Q: The target is a fungal DUF427 domain-containing protein: MSIRKLNVQTFPRPPLVERAPRHIQIKWHGQLIADVPPGEAYWVLETHHPPTYYIPPSLVRLPLATTPRSTFCEWKGTATYYSIMSPISAAETISNRIWAYNEPAKGYEAIKGYLAFYASPWECYVDGERAQPQPGDFYGGWVTSDVEGVVKGQWGTWDPVL

The starting binder is a nanobody, numbered sequentially rather than by an antibody scheme: QWQLVESGGGLVQAGGSLRLSCTASGFTSSNDMAGWYRQTAGNEREWVALIVNEDFTLYADSVKGRFTISRDNAKNTVYLQMNSLKPEDTAVYYCTAFLLTGVIVEGEYWGQGTPVTVSS

Predicted starting complex, target first:
């Protein structure tokens, strides 16, 4: 079995969207809330970012509530953010750690309505390897052992935002 | 108009059990998620248990292994079986139901709450 190295310096701009050849699993409270076979997720590859995974909403077991947060990506358009459970549910409120592009810009239609998760606080796995959040906890890329190169967020919150 | 009615609360000694019920009226069978939240005085509501569809359940760590959520869709009723109760479980328990479009919550409904007191 060969493992493709993911050198973020070689990733393009504009970002590349393609089917991810990875098995994606997300757990929360020890329960598998998404189990995505290889080829059913997309990844978005953009220079200086680890892959960001976009999964079919039909494979997410736990319903989501829309939050007021949105952000803008010059390439993909406006992201809508979600919480797990009700926003009124304060003790385990996990807000704005899931997003989607529901009206993506031209060229990014493949990920319309697909859900992306920050690697934390979830227990996220890529081919069985526990993924780590992109440094600085601002960007939503997933860091695994096959990711190489200089990644945005290593400088903390001073990195450009988008 | 949607209405959720909780029952089964009360006073119980530590180590005891209670079964809460929540019956819905006015709901269609398209309601795919229900749950229980609880609230102590001066604090925010906290999630206790959720049931999605007929077979996916999720519990807060503080109740896992002691509480069991279940539902009877023919009766539009959701249950919370609470075993091995502790004084820390003292709270007002709220039933909730969520109207979904796909995986997205489009509406959120709450009961009036049923108080549970666990004495030591």
């Amino acid at each position: 079995m060969s493992i493709r190295k993911l050198n973020v310096q070689t990733f393009p701009r504009p970002p590349l969207v393609e089917r991810a050849p990875r098995h994606i699993q997300i757990k929360w409270h020890g329960q598998l809330i998404a189990d995505v076979p290889p080829g059913e997720a997309y990844w978005v590859l953009e220079t200086h970012h680890p892959p960001t995974y976009y999964i079919p909403p039909s494979l997410v077991r736990l319903p989501l509530a829309t939050t007021p947060r949105s952000t803008f990506c010059e390439w993909k358009g406006t992201a809508t953010y979600y919480s797990i459970m009700s926003p009124i549910s304060a003790a385990e409120t996990i807000s704005n750690r899931i997003w989607a592009y529901n009206e993506p810009a031209k060229g990014y239609e493949a990920i319309k309505g697909y859900l992306a998760f920050y690697a934390s606080p979830w227990e996220c796995y890529v081919d069985g390897e526990r993924a780590q959040p992109q440094p600085g906890d601002f960007y939503g890329g997933w860091v695994t052992s096959d990711v190489e190169g200089v990644v945005k967020g290593q400088w903390g919150t001073w990195d450009p935002v988008l | 108009q949607w209405q959720l009615v909780e029952s089964g609360g009360g006073l119980v000694q530590a180590g005891g059990s209670l079964r809460l019920s929540c019956t819905a009226s006015g709901f269609t069978s398209s309601n795919d998620m229900a749950g229980w939240y609880r609230q102590t005085a001066g604090n925010e509501r906290e999630w206790v248990a959720l049931i999605v569809n007929e077979d996916f359940t999720l519990y807060a760590d503080s109740v896992k292994g002691r509480f069991t959520i279940s539902r009877d869709n023919a009766k539009n009723t959701v249950y919370l079986q609470m075993n091995s109760l502790k004084p820390e479980d003292t709270a007002v328990y709220y039933c909730t139901a969520f109207l979904l479009t796909g995986v997205i919550v489009e509406g959120e409904y709450w009961g009036q709450g049923t108080p549970v007191t666990v004495s030591s």

Where does it sit?

A: On strands and loops around target His29, Gln31 and Arg61 to Leu64. CDR2 meets target Gln31 and Arg61, while CDR3 pairs backbone to backbone with target Leu64. All structures and outcomes here are computed, without experimental backing.

Q: What is the verdict on binder changes p.Leu58Phe, p.Phe98Leu and p.Val105Ile: tighter, looser or the same?

A: Looser, by prediction. Binder Phe58 trades target Trp28 for Leu62 and Pro87, and binder Leu98 reaches target Pro63. But the pose shifts, losing a salt bridge to target Arg61 and a hydrogen bond to Gln31. The starting design remains the template, meaning the best so far.

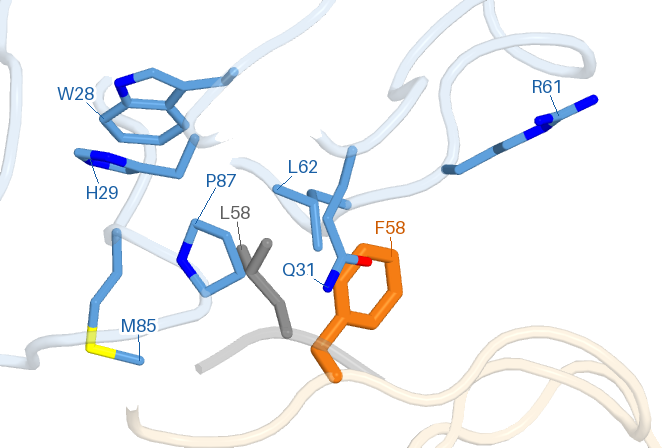
The p.Leu58Phe change, old side chain gray and new orange, with target residues including Trp28, Gln31 and Leu62 in blue. Each close-up shows one of several predicted models, with close polar atoms joined by dashes; the text goes by what most predictions agree on, which may be fewer bonds.

Q: Which direction does binding take with p.Leu50Phe, p.Tyr59His and p.Glu108Arg?

A: Downward, in the model. Binder Phe50 settles against target Pro63, but hydrogen bonds to target His29 and Gln31 disappear, which may outweigh that gain.

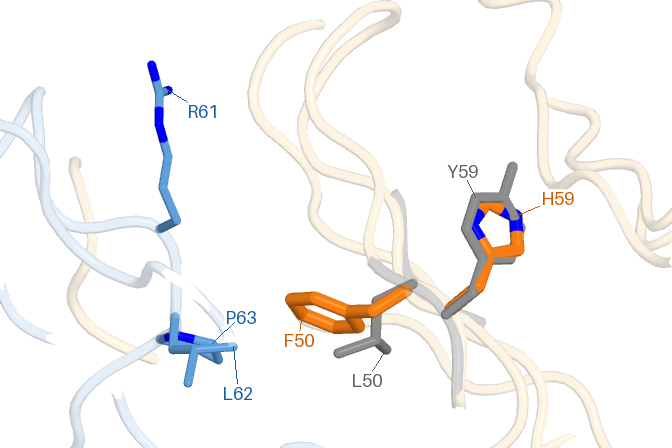
Changes p.Leu50Phe and p.Tyr59His near target Arg61, Leu62 and Pro63, with the old binder laid onto the new pose.

Q: Are p.Phe56Tyr, p.Val103Phe and p.Val105Ile bad news?

A: Yes, predicted binding suffers greatly. Both template valines hydrogen-bond to target Leu64's backbone. Extra bulk might disturb that pairing, but the variant has no reliable pose to inspect.

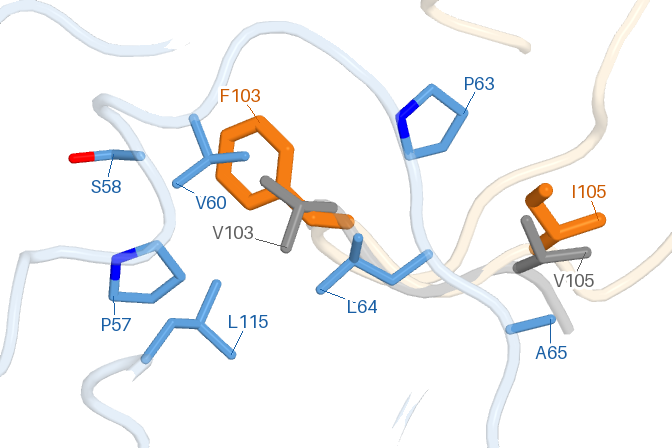
Changes p.Val103Phe and p.Val105Ile near target Pro57, Pro63 and Leu64.

Q: Do p.Phe56Trp, p.Leu58Ile and p.Phe98Tyr make the binder stick better?

A: No, predicted binding worsens. Template Phe56 rests on target Arg61, and template Leu58 on target Trp28 and Gln31. The variant's placement is uncertain, so contacts cannot explain the decline.

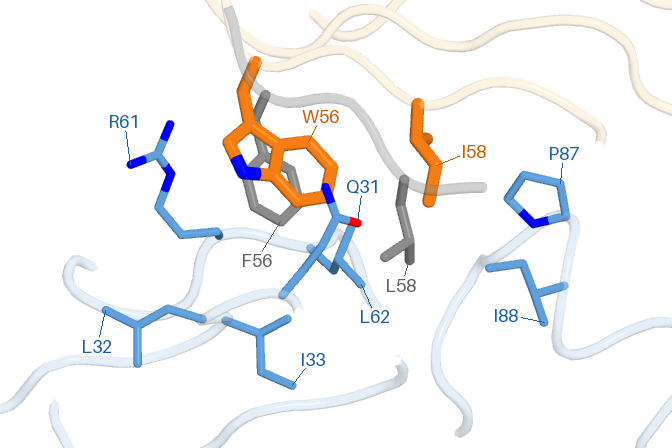
Changes p.Phe56Trp and p.Leu58Ile near target Gln31 and Arg61.

Q: Up, down or flat after p.Asp55Tyr, p.Val103Tyr and p.Val105Phe?

A: Far down, as computed. The binder gives up the charge that pairs with target Arg61, and two rings replace compact valines beside target Leu64. Crowding is plausible, though no dependable pose emerges.

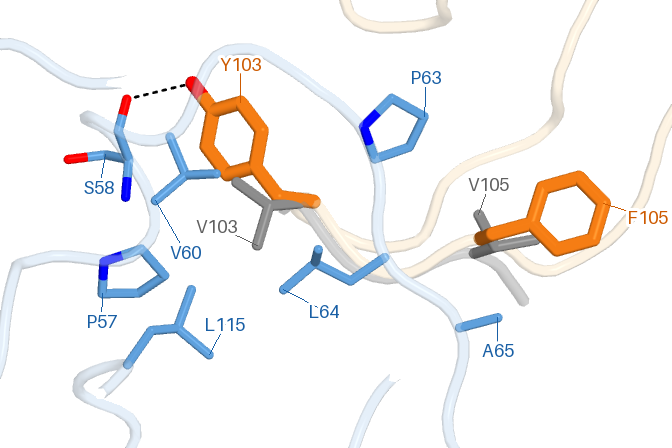
Changes p.Val103Tyr and p.Val105Phe near target Pro57, Pro63 and Leu64.

Q: Good or bad for binding: p.Val52Asn, p.Leu58Phe and p.Leu99Glu?

A: Good, with a large predicted gain. Where binder Val52 only grazes the surface, Asn52 hydrogen-bonds to target Arg61's backbone. Binder Phe58 leaves target Trp28 and spreads across Gln31, Ile33, Arg61 and Leu62, while binder Glu99 makes no lasting contact. The Arg61 salt bridge goes, and binder Tyr59 takes over Thr57's backbone bond to target Gln31.

A polar anchor beside a broad ring may seat CDR2 better, though no change is isolated. All three enter the template.

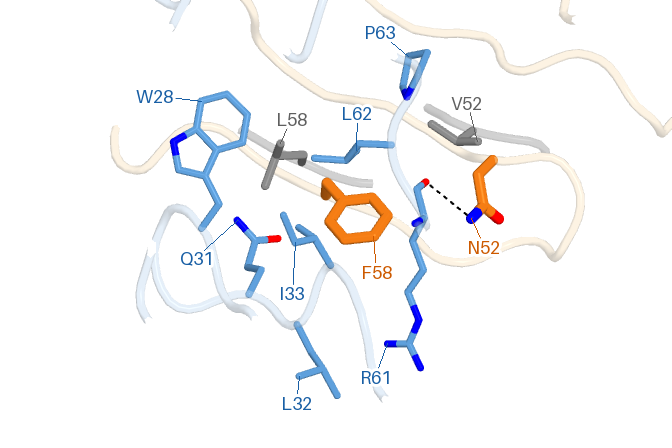
Changes p.Leu58Phe and p.Val52Asn near target Gln31, Ile33, Arg61 and Leu62.

Q: Tighter, looser or the same with p.Thr57His, p.Val103Tyr and p.Val105Met?

A: Much looser, by prediction, with no trustworthy pose. Template Val103 nestles against target Val60 and Leu64. An aromatic there again accompanies a steep drop, suggesting limited room, although binder position 105 also changes each time.

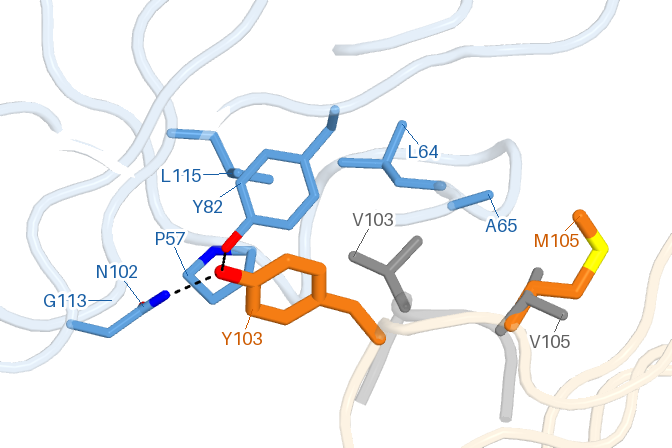
Changes p.Val103Tyr and p.Val105Met near target Leu64, Ala65 and Tyr82.

Q: Which way does binding move with p.Asn52Gly, p.Phe58Arg and p.Tyr59Leu?

A: Sharply downward in the model, which cannot place the variant confidently. Glycine removes the amide that bonds to target Arg61, and arginine replaces the ring against target Ile33 and Leu62 with a charge. Either could hurt.

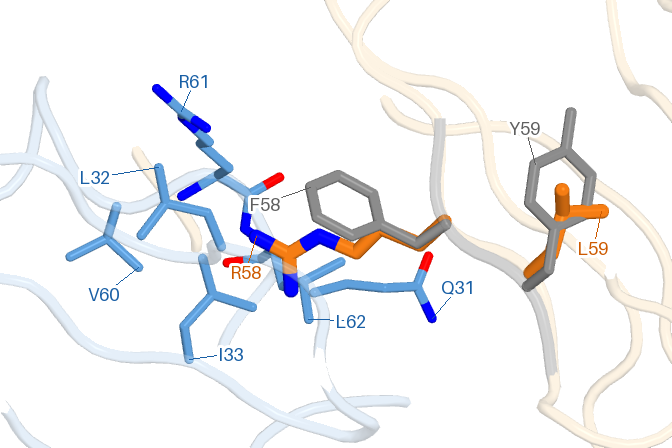
Changes p.Phe58Arg and p.Tyr59Leu, laid onto the template's pose, near target Gln31, Ile33 and Arg61.

Q: Do p.Leu50Gln, p.Phe58Ile and p.Tyr59His spell trouble?

A: Yes, predicted binding falls steeply. Template Leu50 and Phe58 both cover target Leu62. A polar side chain and a smaller one may cover it poorly, but the new pose is unresolved.

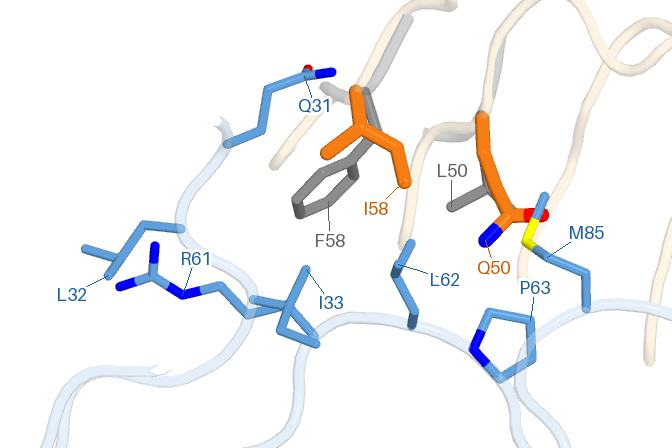
Changes p.Phe58Ile and p.Leu50Gln, laid onto the template's pose, near target Ile33, Leu62 and Pro63.

Q: Does the binder hold better with p.Met33Ala, p.Phe58Leu and p.Leu100Met?

A: No, predicted binding stays roughly level. Binder Ala33 loses most of methionine's contact with target Leu62 and Pro63, while binder Met100 leans on that proline. Binder Leu58 returns to target Trp28 and Gln31, and binder Asp61 gains a hydrogen bond to target His29. Gains may offset losses, and the template stays.

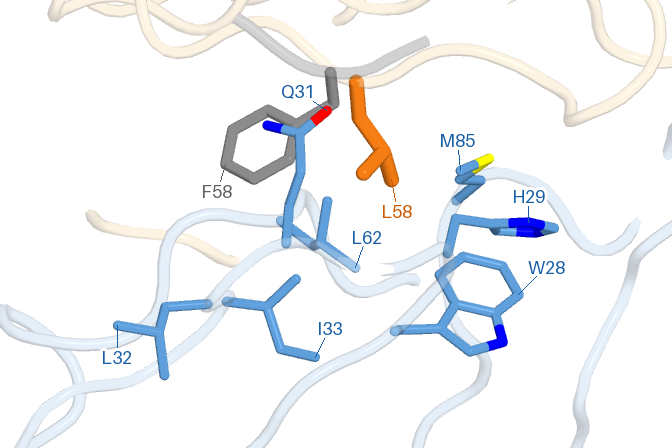
The p.Phe58Leu change near target Trp28, Gln31 and Ile33.

Q: Up, down or flat with p.Phe58Tyr, p.Leu100Ile and p.Ile104Tyr?

A: Far down, as modelled. Template Ile104 lies against target Leu64 and Tyr82. A ring may not fit there, or the hydroxyl at binder position 58 may suit its partly nonpolar surroundings poorly. Without a reliable pose, both are conjecture.

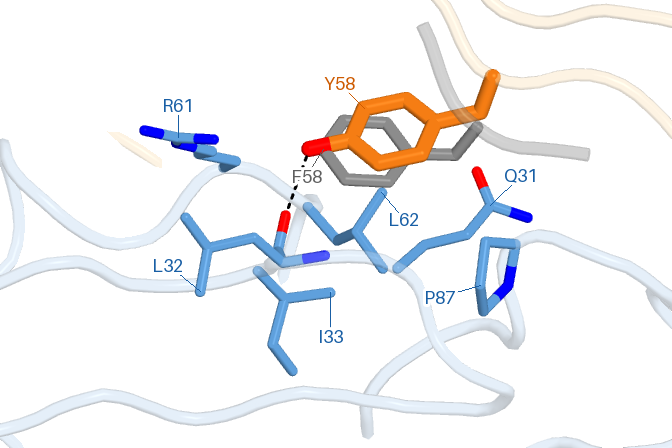
The p.Phe58Tyr change near target Gln31, Ile33 and Leu62.

Q: Good or bad: p.Phe56Val, p.Phe58Tyr and p.Ile104Asn?

A: Very bad, by prediction, and the placement is again uncertain. Binder Tyr58 recurs, but this trial also removes the ring on target Arg61 and the hydrophobic side chain on target Tyr82, so the cause stays open.

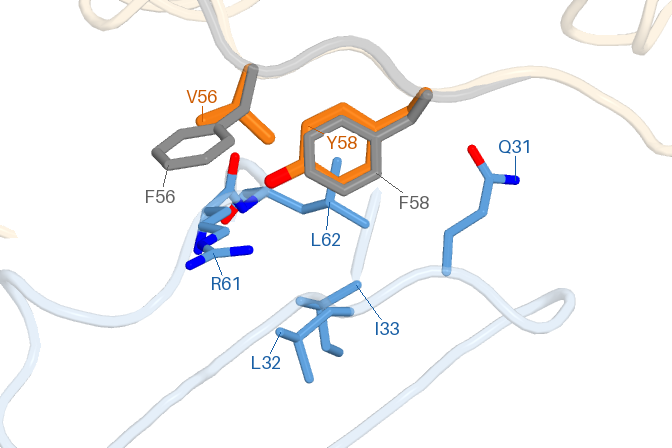
Changes p.Phe58Tyr and p.Phe56Val, laid onto the template's pose, near target Gln31 and Arg61.

Q: What is the verdict on p.Leu50Phe, p.Asn52Pro and p.Phe58Ser?

A: Much looser, in the model. Binder Pro52 touches target Arg61 but cannot donate asparagine's hydrogen bond, and binder Ser58 keeps only target Gln31 of the ring's partners. The pose shifts, and new contacts with target Pro87 apparently fail to compensate.

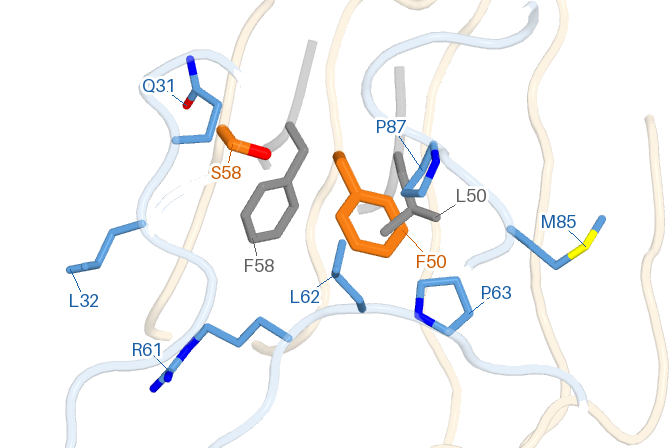
Changes p.Phe58Ser and p.Leu50Phe near target Gln31, Pro63 and Pro87.

Q: Which direction for p.Thr57Pro, p.Val105Ile and p.Glu106Thr?

A: Steeply downward, as computed. The changed residues keep the same contacts, while binder Phe98 loses its packing against target Pro63 and binder Asp61 reaches target Ile88. That explains little, though proline might strain the CDR2 backbone.

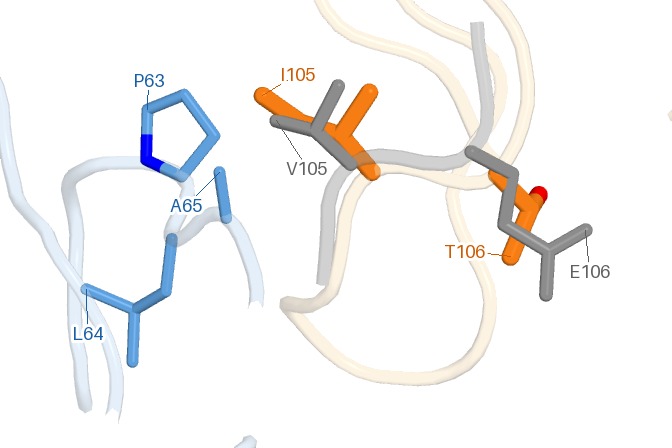
Changes p.Val105Ile and p.Glu106Thr near target Pro63, Leu64 and Ala65.

Q: Are p.Met33Ala, p.Val105Ile and p.Glu106Thr bad news?

A: No, predicted binding rises, and all three join the template. Binder Ile105 keeps valine's contacts and, one carbon larger, also reaches target Ala65 and Met85. Binder Ala33 only brushes target Pro63, binder Thr106 has no steady partner, and binder Asp61 gains a hydrogen bond to target His29. Two changes are shared with the previous trial, casting suspicion on its proline, although binder position 33 differs too.

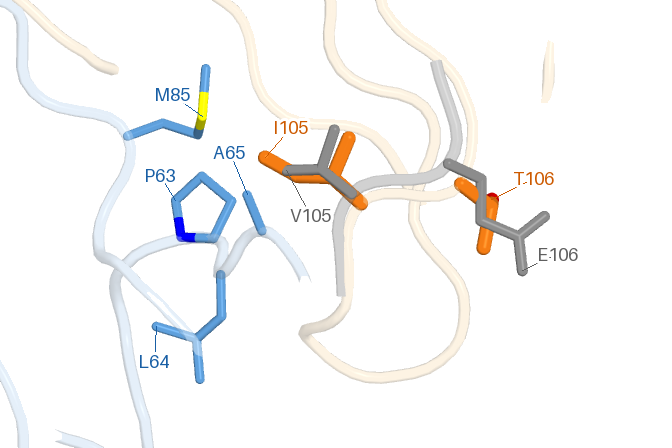
Changes p.Val105Ile and p.Glu106Thr near target Leu64, Ala65 and Met85.

Q: Do p.Ala33Trp, p.Tyr59Thr and p.Phe98Ala make it stick better?

A: No, predicted binding worsens. Binder Trp33 covers target Arg61 to Pro63, and binder Thr59 keeps the backbone bond to target Gln31. However, binder Asn52 loses its hydrogen bond, and binder Leu50 and Phe58 lose some packing. The large ring may displace its neighbours.

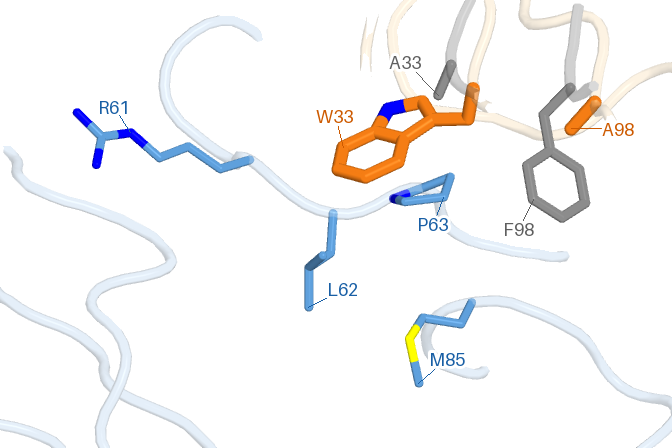
Changes p.Ala33Trp and p.Phe98Ala near target Arg61, Leu62 and Pro63.

Q: Which design comes out best?

A: The one carrying p.Met33Ala, p.Val52Asn, p.Leu58Phe, p.Leu99Glu, p.Val105Ile and p.Glu106Thr. Its interface is confidently modelled, and it is predicted to bind far better than the start.

Its sequence is: QWQLVESGGGLVQAGGSLRLSCTASGFTSSNDAAGWYRQTAGNEREWVALINNEDFTFYADSVKGRFTISRDNAKNTVYLQMNSLKPEDTAVYYCTAFELTGVIITGEYWGQGTPVTVSS

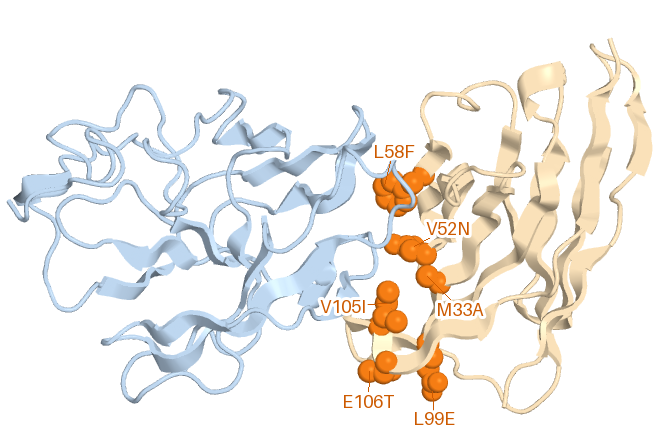
The final complex, target pale blue and binder pale orange, with side chains that differ from the start as orange spheres.

Q: What does this target want from a binder?

A: In CDR2, the predictions favor Asn52 bonding to target Arg61's backbone, Phe56 resting on that arginine, Leu50 against target Pro63, and Phe58 spanning target Gln31 and Leu62, though leucine there holds level in one combination. Binder Tyr59's backbone holds target Gln31, while framework Asp61 and Lys64 offer polar partners to target His29.

In CDR3, they favor branched aliphatic residues, Val103, Ile104 and Ile105, with backbone pairing to target Leu64.

They disfavor aromatics in that stretch, polar replacements at binder position 58, proline at 57, tryptophan at 33 and losing Asn52. Each warning is an inference, because every trial combines several changes.